The site on GpW protein from Hyphomicrobiales posed a mixed chemical problem. Its largely helical surface set arginines, lysines and a few acids among small and aliphatic residues, so a binder had to cover nonpolar patches while accommodating charges that prefer water.

The target sequence was: MAWTQADIDALKRAIKTGARRVEYGSGETKRVVDYRSLAEMKEILADMEDEVAGPLAPQRTAITQFSRD

The starting antibody Fv was: VH: QVQLVQSGAEVKKPGASVKVSCKASGYTFTSYLMHWVRQAPGQGLEWMGTIEIKYGILNYAQKFQGRVSMTRDTSTSTVYMELSSLRYEDTAVYYCARDLYDPDDDDSLLIDHALDYWGQGTLVTVSS VL: QSVLTQPASVSGSPGQSITISCTGTSSDDDDGYGVSWYQQHPGKAPKLMIYEYSKRASGVSSRFSGSKSGNTASLTISGLQAEDEADYYCFSSQFGGDFVFGGGTKLTVL

Predicted starting complex, target first:
Amino acid sequence: MAWTQADIDALKRAIKTGARRVEYGSGETKRVVDYRSLAEMKEILADMEDEVAGPLAPQRTAITQFSRD
Amino acid sequence: QVQLVQSGAEVKKPGASVKVSCKASGYTFTSYLMHWVRQAPGQGLEWMGTIEIKYGILNYAQKFQGRVSMTRDTSTSTVYMELSSLRYEDTAVYYCARDLYDPDDDDSLLIDHALDYWGQGTLVTVSS
Amino acid sequence: QSVLTQPASVSGSPGQSITISCTGTSSDDDDGYGVSWYQQHPGKAPKLMIYEYSKRASGVSSRFSGSKSGNTASLTISGLQAEDEADYYCFSSQFGGDFVFGGGTKLTVL
């Protein structure tokens, strides 16, 4: 259920390829998600990166809530 | 020197399939994307799809979904495009083209998609 | 299907400047990828001239420049020469993964 670095890497590869279909996991746990847009994929990626960074994330990561200022 | 060398011209009948190869050299094959683009006689360029080489991630144009298959063989640095259920209007020159890639931009998801090197083209003629 | 609209033809005399437009339909999430421009002489593969709207590809003359305004990208060729006579195509993504070429513009140098 929790996102992993492998999931982040898979989503990044799809974004770089222009593909909206992403395979997560491997073997019997493999699943496929079809995203609607690049914007949706970028939002999910940000959520994944926040989750995987956890309590070790630098303070500036919270400050860099990107273009929301 | 980056080179993309494609297989030779083919003549096919309607309903057949064709498989065009594109052999890459002069760069790290697995670090780039490859596009397939076709051009019917007297017509413009038509994007068919893209394959990311390392993981085999595919992005097909809707028009070709269900008829096109793109694969690669990393041991020979070769990309393949197979088009099935050929019709007369599939007569065209088929190109492979490498996507421009910036490996130093780890934090950006904006990829400048530009086809910087092209194969010489493969003429596929569909004729009865 | 997304469309990039180019004029079918443009013409100019040697030494003049010409501009080719490429206009796309805007979408909610169409801000991910830039526009690139390709030159194609008869019987040859296309050649990359401009990418990311305005960056010249390696070895391309400074007579070629690109720009954007709104949903229109433009290719400008200054100091027209006979060898510039070719077909020109724009290329972009409209939906974060659906790539498309413009219809092409034939440039004639008179």

All structures, and the binding outcomes drawn from them, were computed rather than measured. Binder residues carry H: for the heavy chain or L: for the light, numbered sequentially along each, and target residues have no prefix. Each variant was made from and compared with the reference, the best design up to that point.

Consider H:E52K, which was predicted to worsen binding. The substitution reversed a charge in CDR-H2, plausibly a poor match for a site rich in basic residues. Neither design could be placed reliably on the target, however, so no contacts supported that reading. The starting design remained the reference.

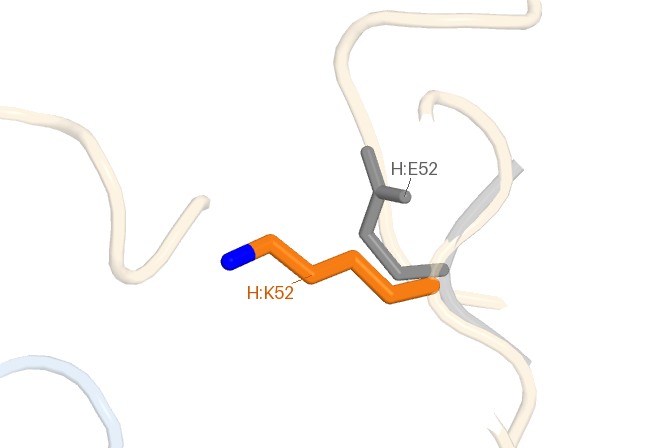
The H:E52K site, with no target residue near enough to draw; close-ups show old side chains in gray, new ones in orange and target residues in blue. Dashes in these pictures mark polar contacts in a single prediction; the text follows the consensus of the predictions, so the two can differ.

The H:P103L form of the binder was predicted to grip the target more tightly, and it became the reference. A well-defined complex emerged, with H:Leu103 of CDR-H3 lying against Arg13, Lys16 and Thr17 and its backbone hydrogen bonding to the first two. Replacing proline may have freed the backbone while supplying a longer nonpolar side chain.

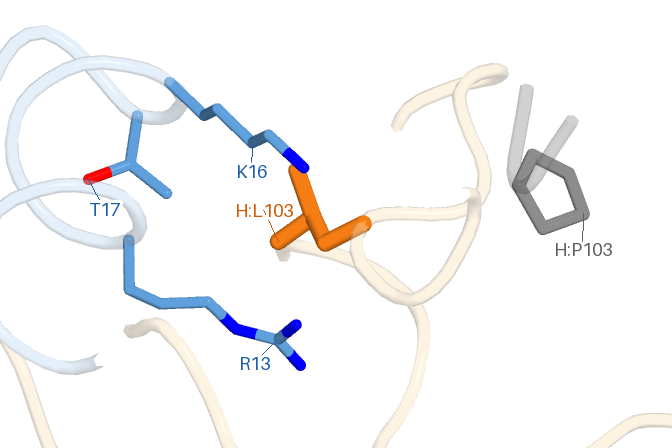
H:P103L beside target Arg13, Lys16 and Thr17.

The prediction for H:L103D placed it far below the reference. With aspartate replacing the leucine that had covered Arg13, Lys16 and Thr17, the binding mode became uncertain again. Despite the positive charges nearby, this position apparently needed to meet the hydrocarbon parts of those side chains.

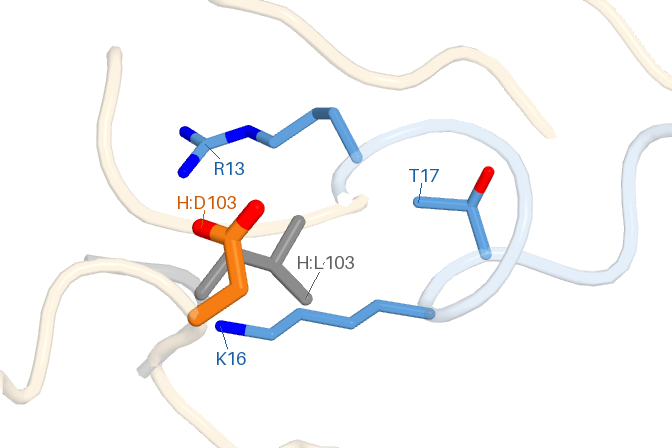
H:L103D beside target Arg13, Lys16 and Thr17.

According to the model, H:I57G likely diminished binding. H:Ile57 in CDR-H2 had rested on Arg13 and Ala14, and the glycine variant had no dependable placement. Removing the side chain probably uncovered this part of the helix and may have loosened the loop.

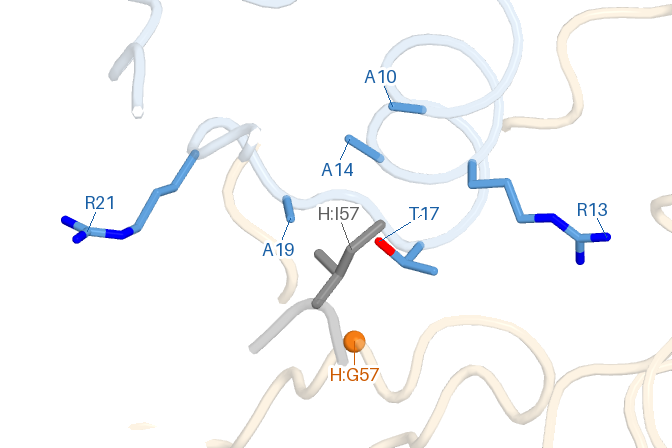
H:I57G with nearby target residues, including Ala10, Arg13, Ala14 and Thr17.

When the binder took on H:E52R/H:Y55F, its predicted engagement was severely impaired. H:Glu52 had formed a salt bridge with Arg13 and touched Thr17, while H:Tyr55 leaned on Arg13. No clear complex remained. Repulsion between arginines would fit the earlier lysine result, although the loss of the tyrosine hydroxyl was not tested separately.

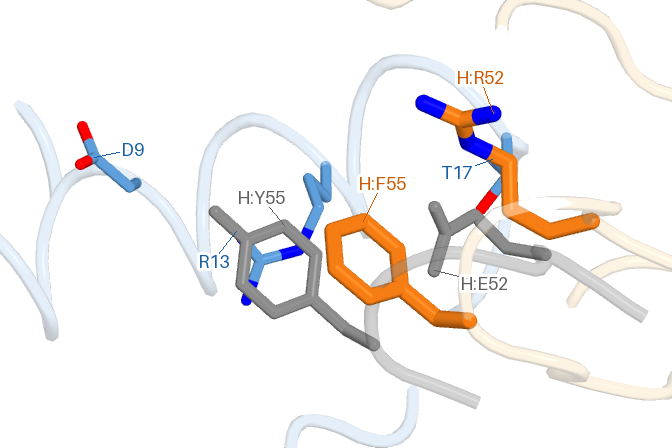
H:E52R/H:Y55F beside target Asp9, Arg13 and Thr17.

Consider H:L33Y/H:L109Y, which greatly worsened modelled binding. H:Leu33 in CDR-H1 had met Thr17, and H:Leu109 in CDR-H3 had lain across Lys12, Ile15 and Lys16. The variant could not be positioned with confidence, perhaps because one or both tyrosines were too bulky for spaces that suited leucine.

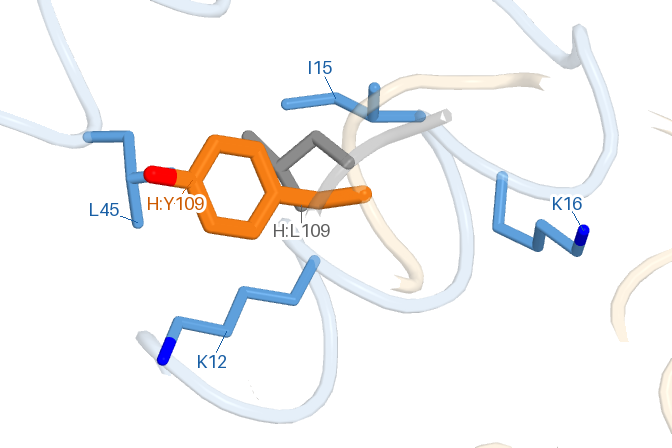
H:L109Y beside target Lys12, Ile15, Lys16 and Leu45.

The H:Y55R/L:D30N form was expected to hold the target far less tightly. H:Tyr55 had lain against Arg13, whereas L:Asp30 in CDR-L1 only grazed Leu38, and the variant's orientation was unresolved. Both substitutions made the binder more positive, and an arginine facing Arg13 was a plausible, though unisolated, cause.

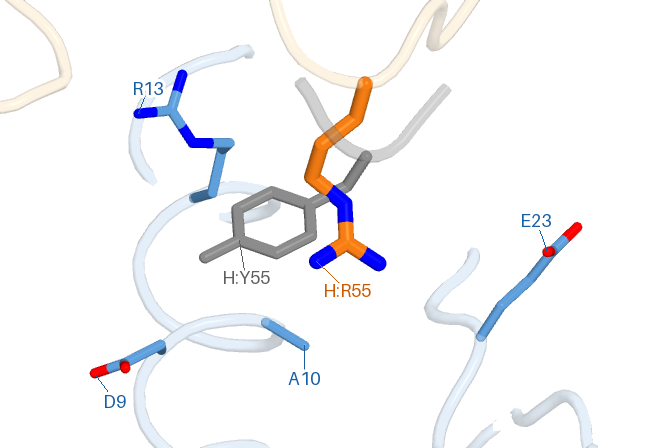
H:Y55R beside target Asp9, Ala10, Arg13 and Glu23.

Modelling placed L:S93F/L:G96S above the reference, and both CDR-L3 substitutions were carried forward. L:Phe93 reached Gly18 and Leu38, where serine had made no lasting contact, while L:Ser96 gave up the glycine's backbone hydrogen bond to Arg20. The binder also shifted. H:Ile57 and H:Asn59 settled onto Thr17, the latter hydrogen bonding to its backbone, as H:Glu52 left Thr17 and H:Leu103 lost its backbone hydrogen bonds. The added nonpolar contact may have helped, but neither substitution could be credited alone.

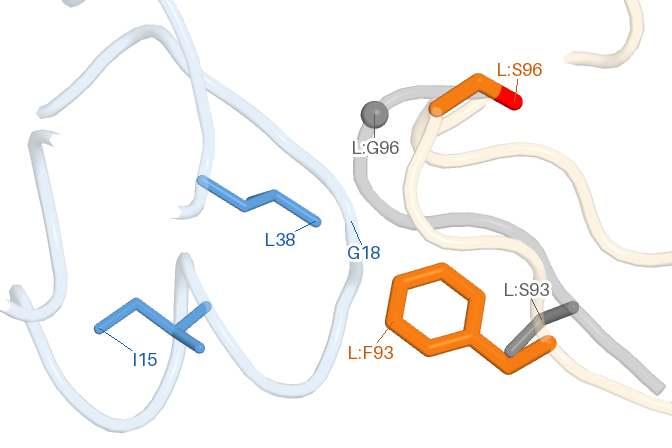
L:S93F/L:G96S with target Ile15, Gly18 and Leu38.

By the model's account, H:Y55F/H:I57E likely weakened binding sharply. H:Tyr55 had by then hydrogen bonded to Asp9 and covered Ala10 and Arg13, while H:Ile57 spanned Arg13, Ala14 and Thr17. The variant lacked a reliable binding mode. Phenylalanine could not supply that hydrogen bond, and glutamate put a charge on a largely nonpolar patch, so either may have contributed.

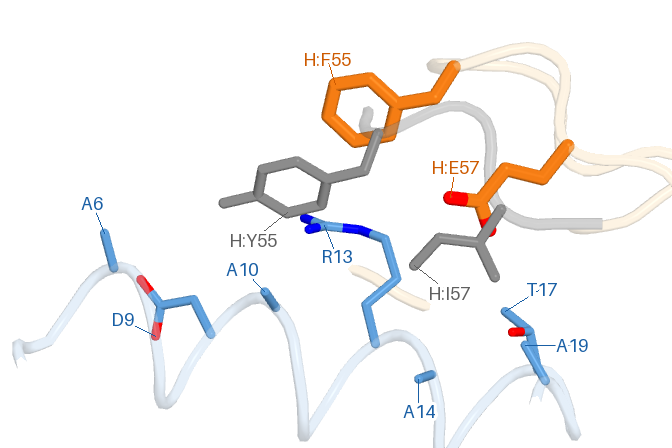
H:Y55F/H:I57E with nearby target residues, including Asp9, Arg13, Ala14 and Thr17.

With H:Y55M/H:D104F, predicted engagement was about preserved, and the reference stayed unchanged. Methionine kept contact with Ala10 and Arg13 but not Asp9. In CDR-H3, H:Phe104 lay against Arg13 in place of the aspartate's salt bridge, and Arg13 also lost its contacts with H:Leu103 and the H:Thr30 backbone. New nonpolar contact may have offset these losses.

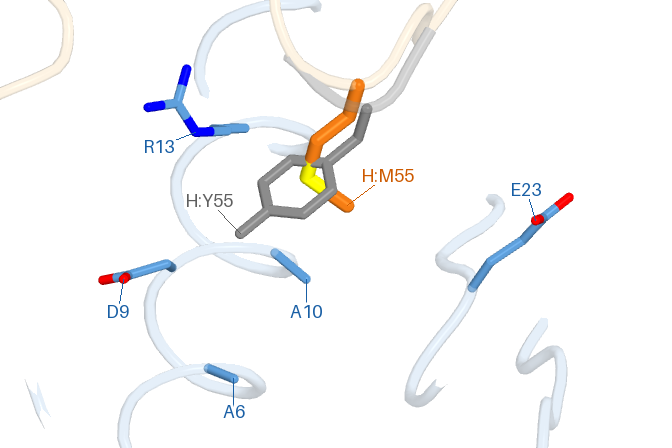
H:Y55M beside target Ala6, Asp9, Ala10, Arg13 and Glu23.

Consider H:D106K, which left computed binding about the same and was not kept. H:Asp106 in CDR-H3 had formed a salt bridge with Lys16, whereas lysine found no stable partner. The bridge apparently added little, as is common for ion pairs exposed to water.

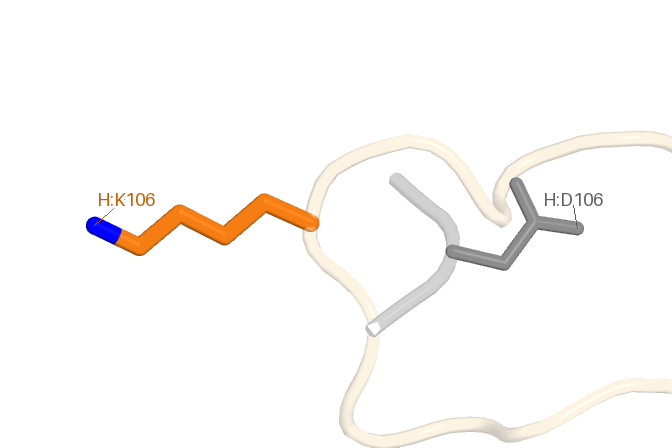
The H:D106K site, with no target residue near enough to draw.

The H:S31Q/H:L110H form was predicted to grip much less tightly. H:Ser31 in CDR-H1 had only brushed Arg13, as H:Leu110 in CDR-H3 had brushed Lys16, yet the variant yielded no trustworthy complex. Such light contacts did not explain so large a loss.

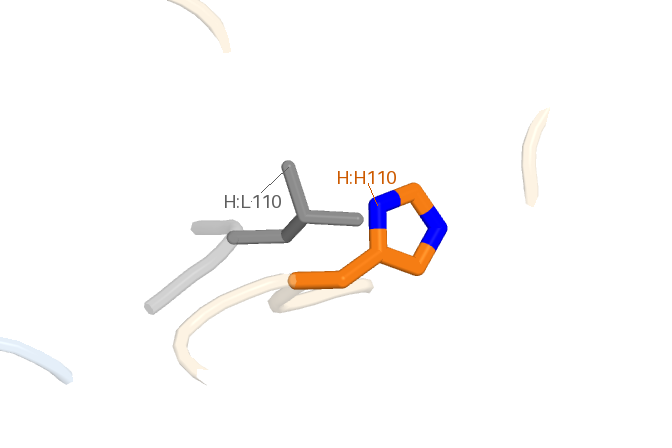
The H:L110H site, with no target residue within drawing range.

Evaluation of H:L110F/L:G97Q put its predicted binding below the reference. H:Phe110 skimmed Lys16 as leucine had, and L:Gln97 exchanged the glycine's marginal contacts with Gly18 and Leu38 for one with Arg20. The binder moved, bringing H:Leu109 onto Lys12 and L:Phe95 onto Leu38. Meanwhile H:Ile57 and H:Asn59 lost their packing against Thr17, and L:Phe93 left Leu38, apparently an unfavorable trade.

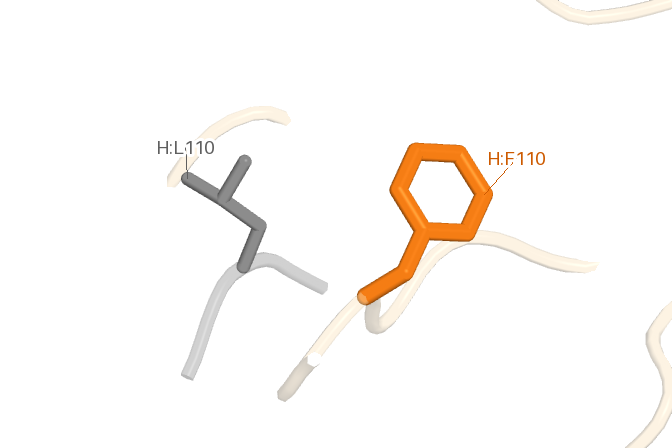
The H:L110F site, with no target residue close enough to appear.

In the model, H:L109F greatly diminished binding. H:Leu109 had only a glancing contact with Leu45 in this reference, and phenylalanine made no persistent contact, although H:Glu52 regained Thr17. These small changes did not account for the result. Together with the earlier tyrosine variant, it suggested that an aromatic ring fitted this part of CDR-H3 poorly.

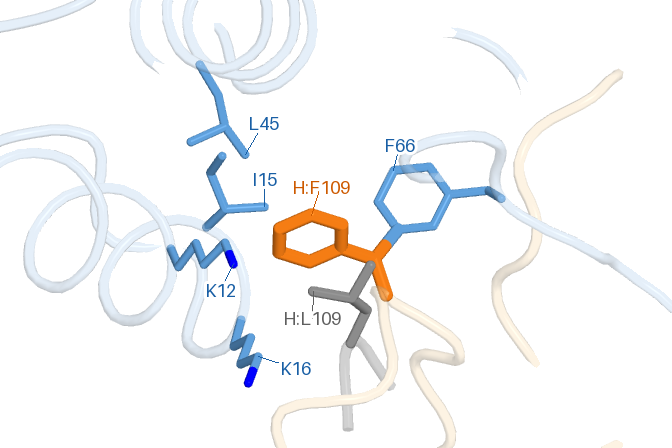
H:L109F with target Lys12, Ile15, Lys16, Leu45 and Phe66.

When the binder took on H:K54Y, its predicted engagement was enhanced, and the variant became the reference. H:Lys54 in CDR-H2 had formed a salt bridge with Asp9 but also held its positive charge against Arg13. Tyrosine touched Arg13 only lightly, and H:Glu52 returned to Thr17. Relief of the repulsion probably outweighed the lost bridge.

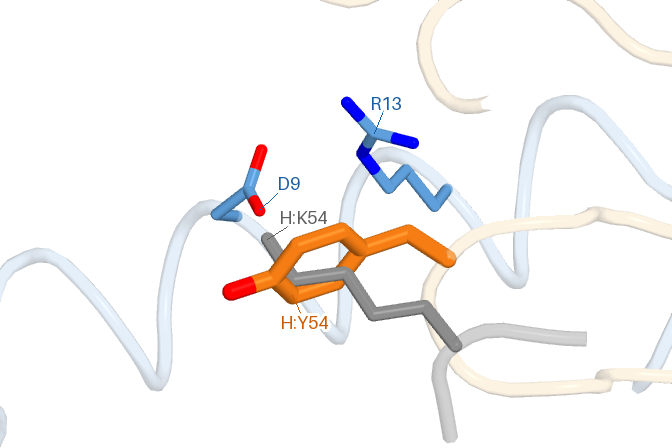
H:K54Y beside target Asp9 and Arg13.

Consider H:I57F/H:H113T, which improved predicted binding and was carried forward. H:Phe57 kept the isoleucine's contacts with Arg13 and Ala14, left Thr17, and extended to Ala10 and the strand residues Val22 and Glu23. In CDR-H3, H:Thr113 lost the histidine's packing against Lys16 and its hydrogen bond to that residue's backbone, while H:Ile111 moved against Lys16. The H:Tyr55 hydrogen bond to Asp9 and the L:Phe95 contact with Ala39 disappeared, as did a close approach between the like charges of H:Asp104 and Asp9. The ring's wider reach was a plausible source of the gain, but it was not tested alone.

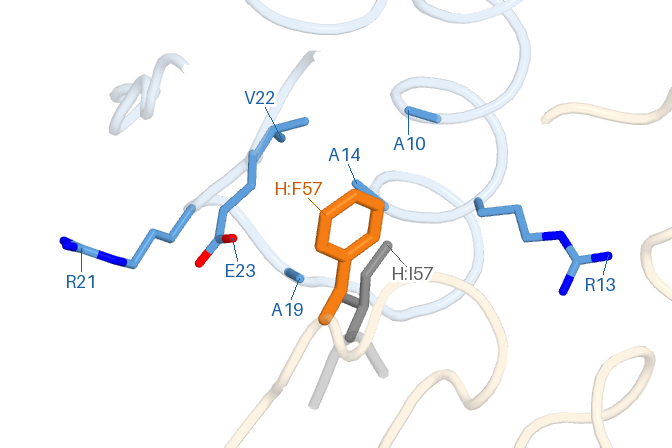
H:I57F with nearby target residues, including Ala10, Arg13, Ala14, Val22 and Glu23.

The H:Y101G/L:D98G form was computed to hold the target far less tightly. Neither position, in CDR-H3 and CDR-L3 respectively, touched the target consistently before or after, so contacts offered no explanation. The glycines may have loosened the loops or removed internal support.

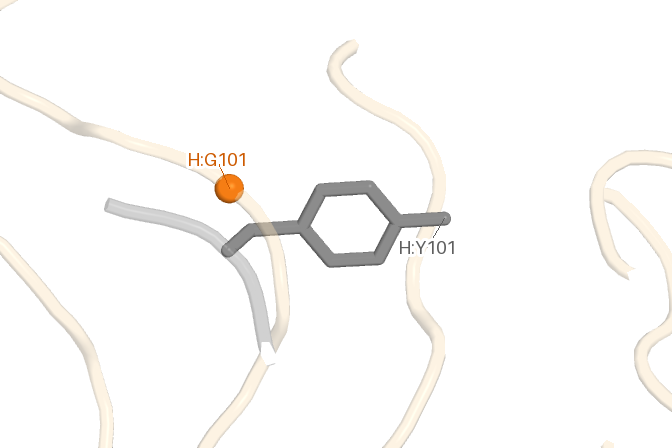
The H:Y101G site, with no target residue near enough to draw.

The best design overall combined H:K54Y/H:I57F/H:P103L/H:H113T/L:S93F/L:G96S. It was predicted to bind far better than the start, and its interface was modelled with confidence.

Its sequence was: VH: QVQLVQSGAEVKKPGASVKVSCKASGYTFTSYLMHWVRQAPGQGLEWMGTIEIYYGFLNYAQKFQGRVSMTRDTSTSTVYMELSSLRYEDTAVYYCARDLYDLDDDDSLLIDTALDYWGQGTLVTVSS VL: QSVLTQPASVSGSPGQSITISCTGTSSDDDDGYGVSWYQQHPGKAPKLMIYEYSKRASGVSSRFSGSKSGNTASLTISGLQAEDEADYYCFSFQFSGDFVFGGGTKLTVL

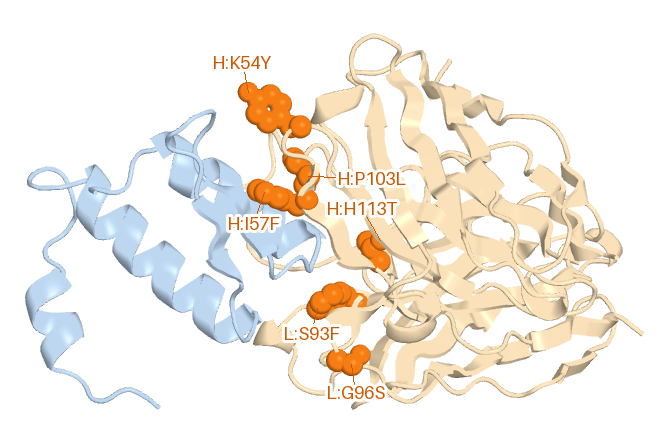
The final complex, with the target in pale blue, the binder in pale orange and side chains that differ from the start as orange spheres.

Overall, the predictions favored a binder that surrounded Arg13, Lys16 and Thr17 with nonpolar side chains and selected polar partners. The clearest preferences were for leucine at H:103 and a substantial hydrophobic residue at H:57, phenylalanine in the best design. Near Arg13 they favored glutamate at H:52 and tyrosine over lysine at H:54, with H:Tyr55 covering the adjacent helix. H:Leu33, H:Thr50 and H:Asn59 enclosed Thr17, H:Ile111 spanned Ile15, Lys16 and Leu38, and L:Phe93 met Gly18, although their separate contributions were not established. The salt bridge from H:106 appeared dispensable, and that from H:104 replaceable in a paired substitution.

The predictions argued against positive charges near Arg13, aspartate at H:103, glycine at H:57 and aromatic rings in place of H:Leu109. With less certainty, since the substitutions came in pairs, they also disfavored an acid at H:57, rings at H:110 and glycines at loop positions that made no steady contact themselves.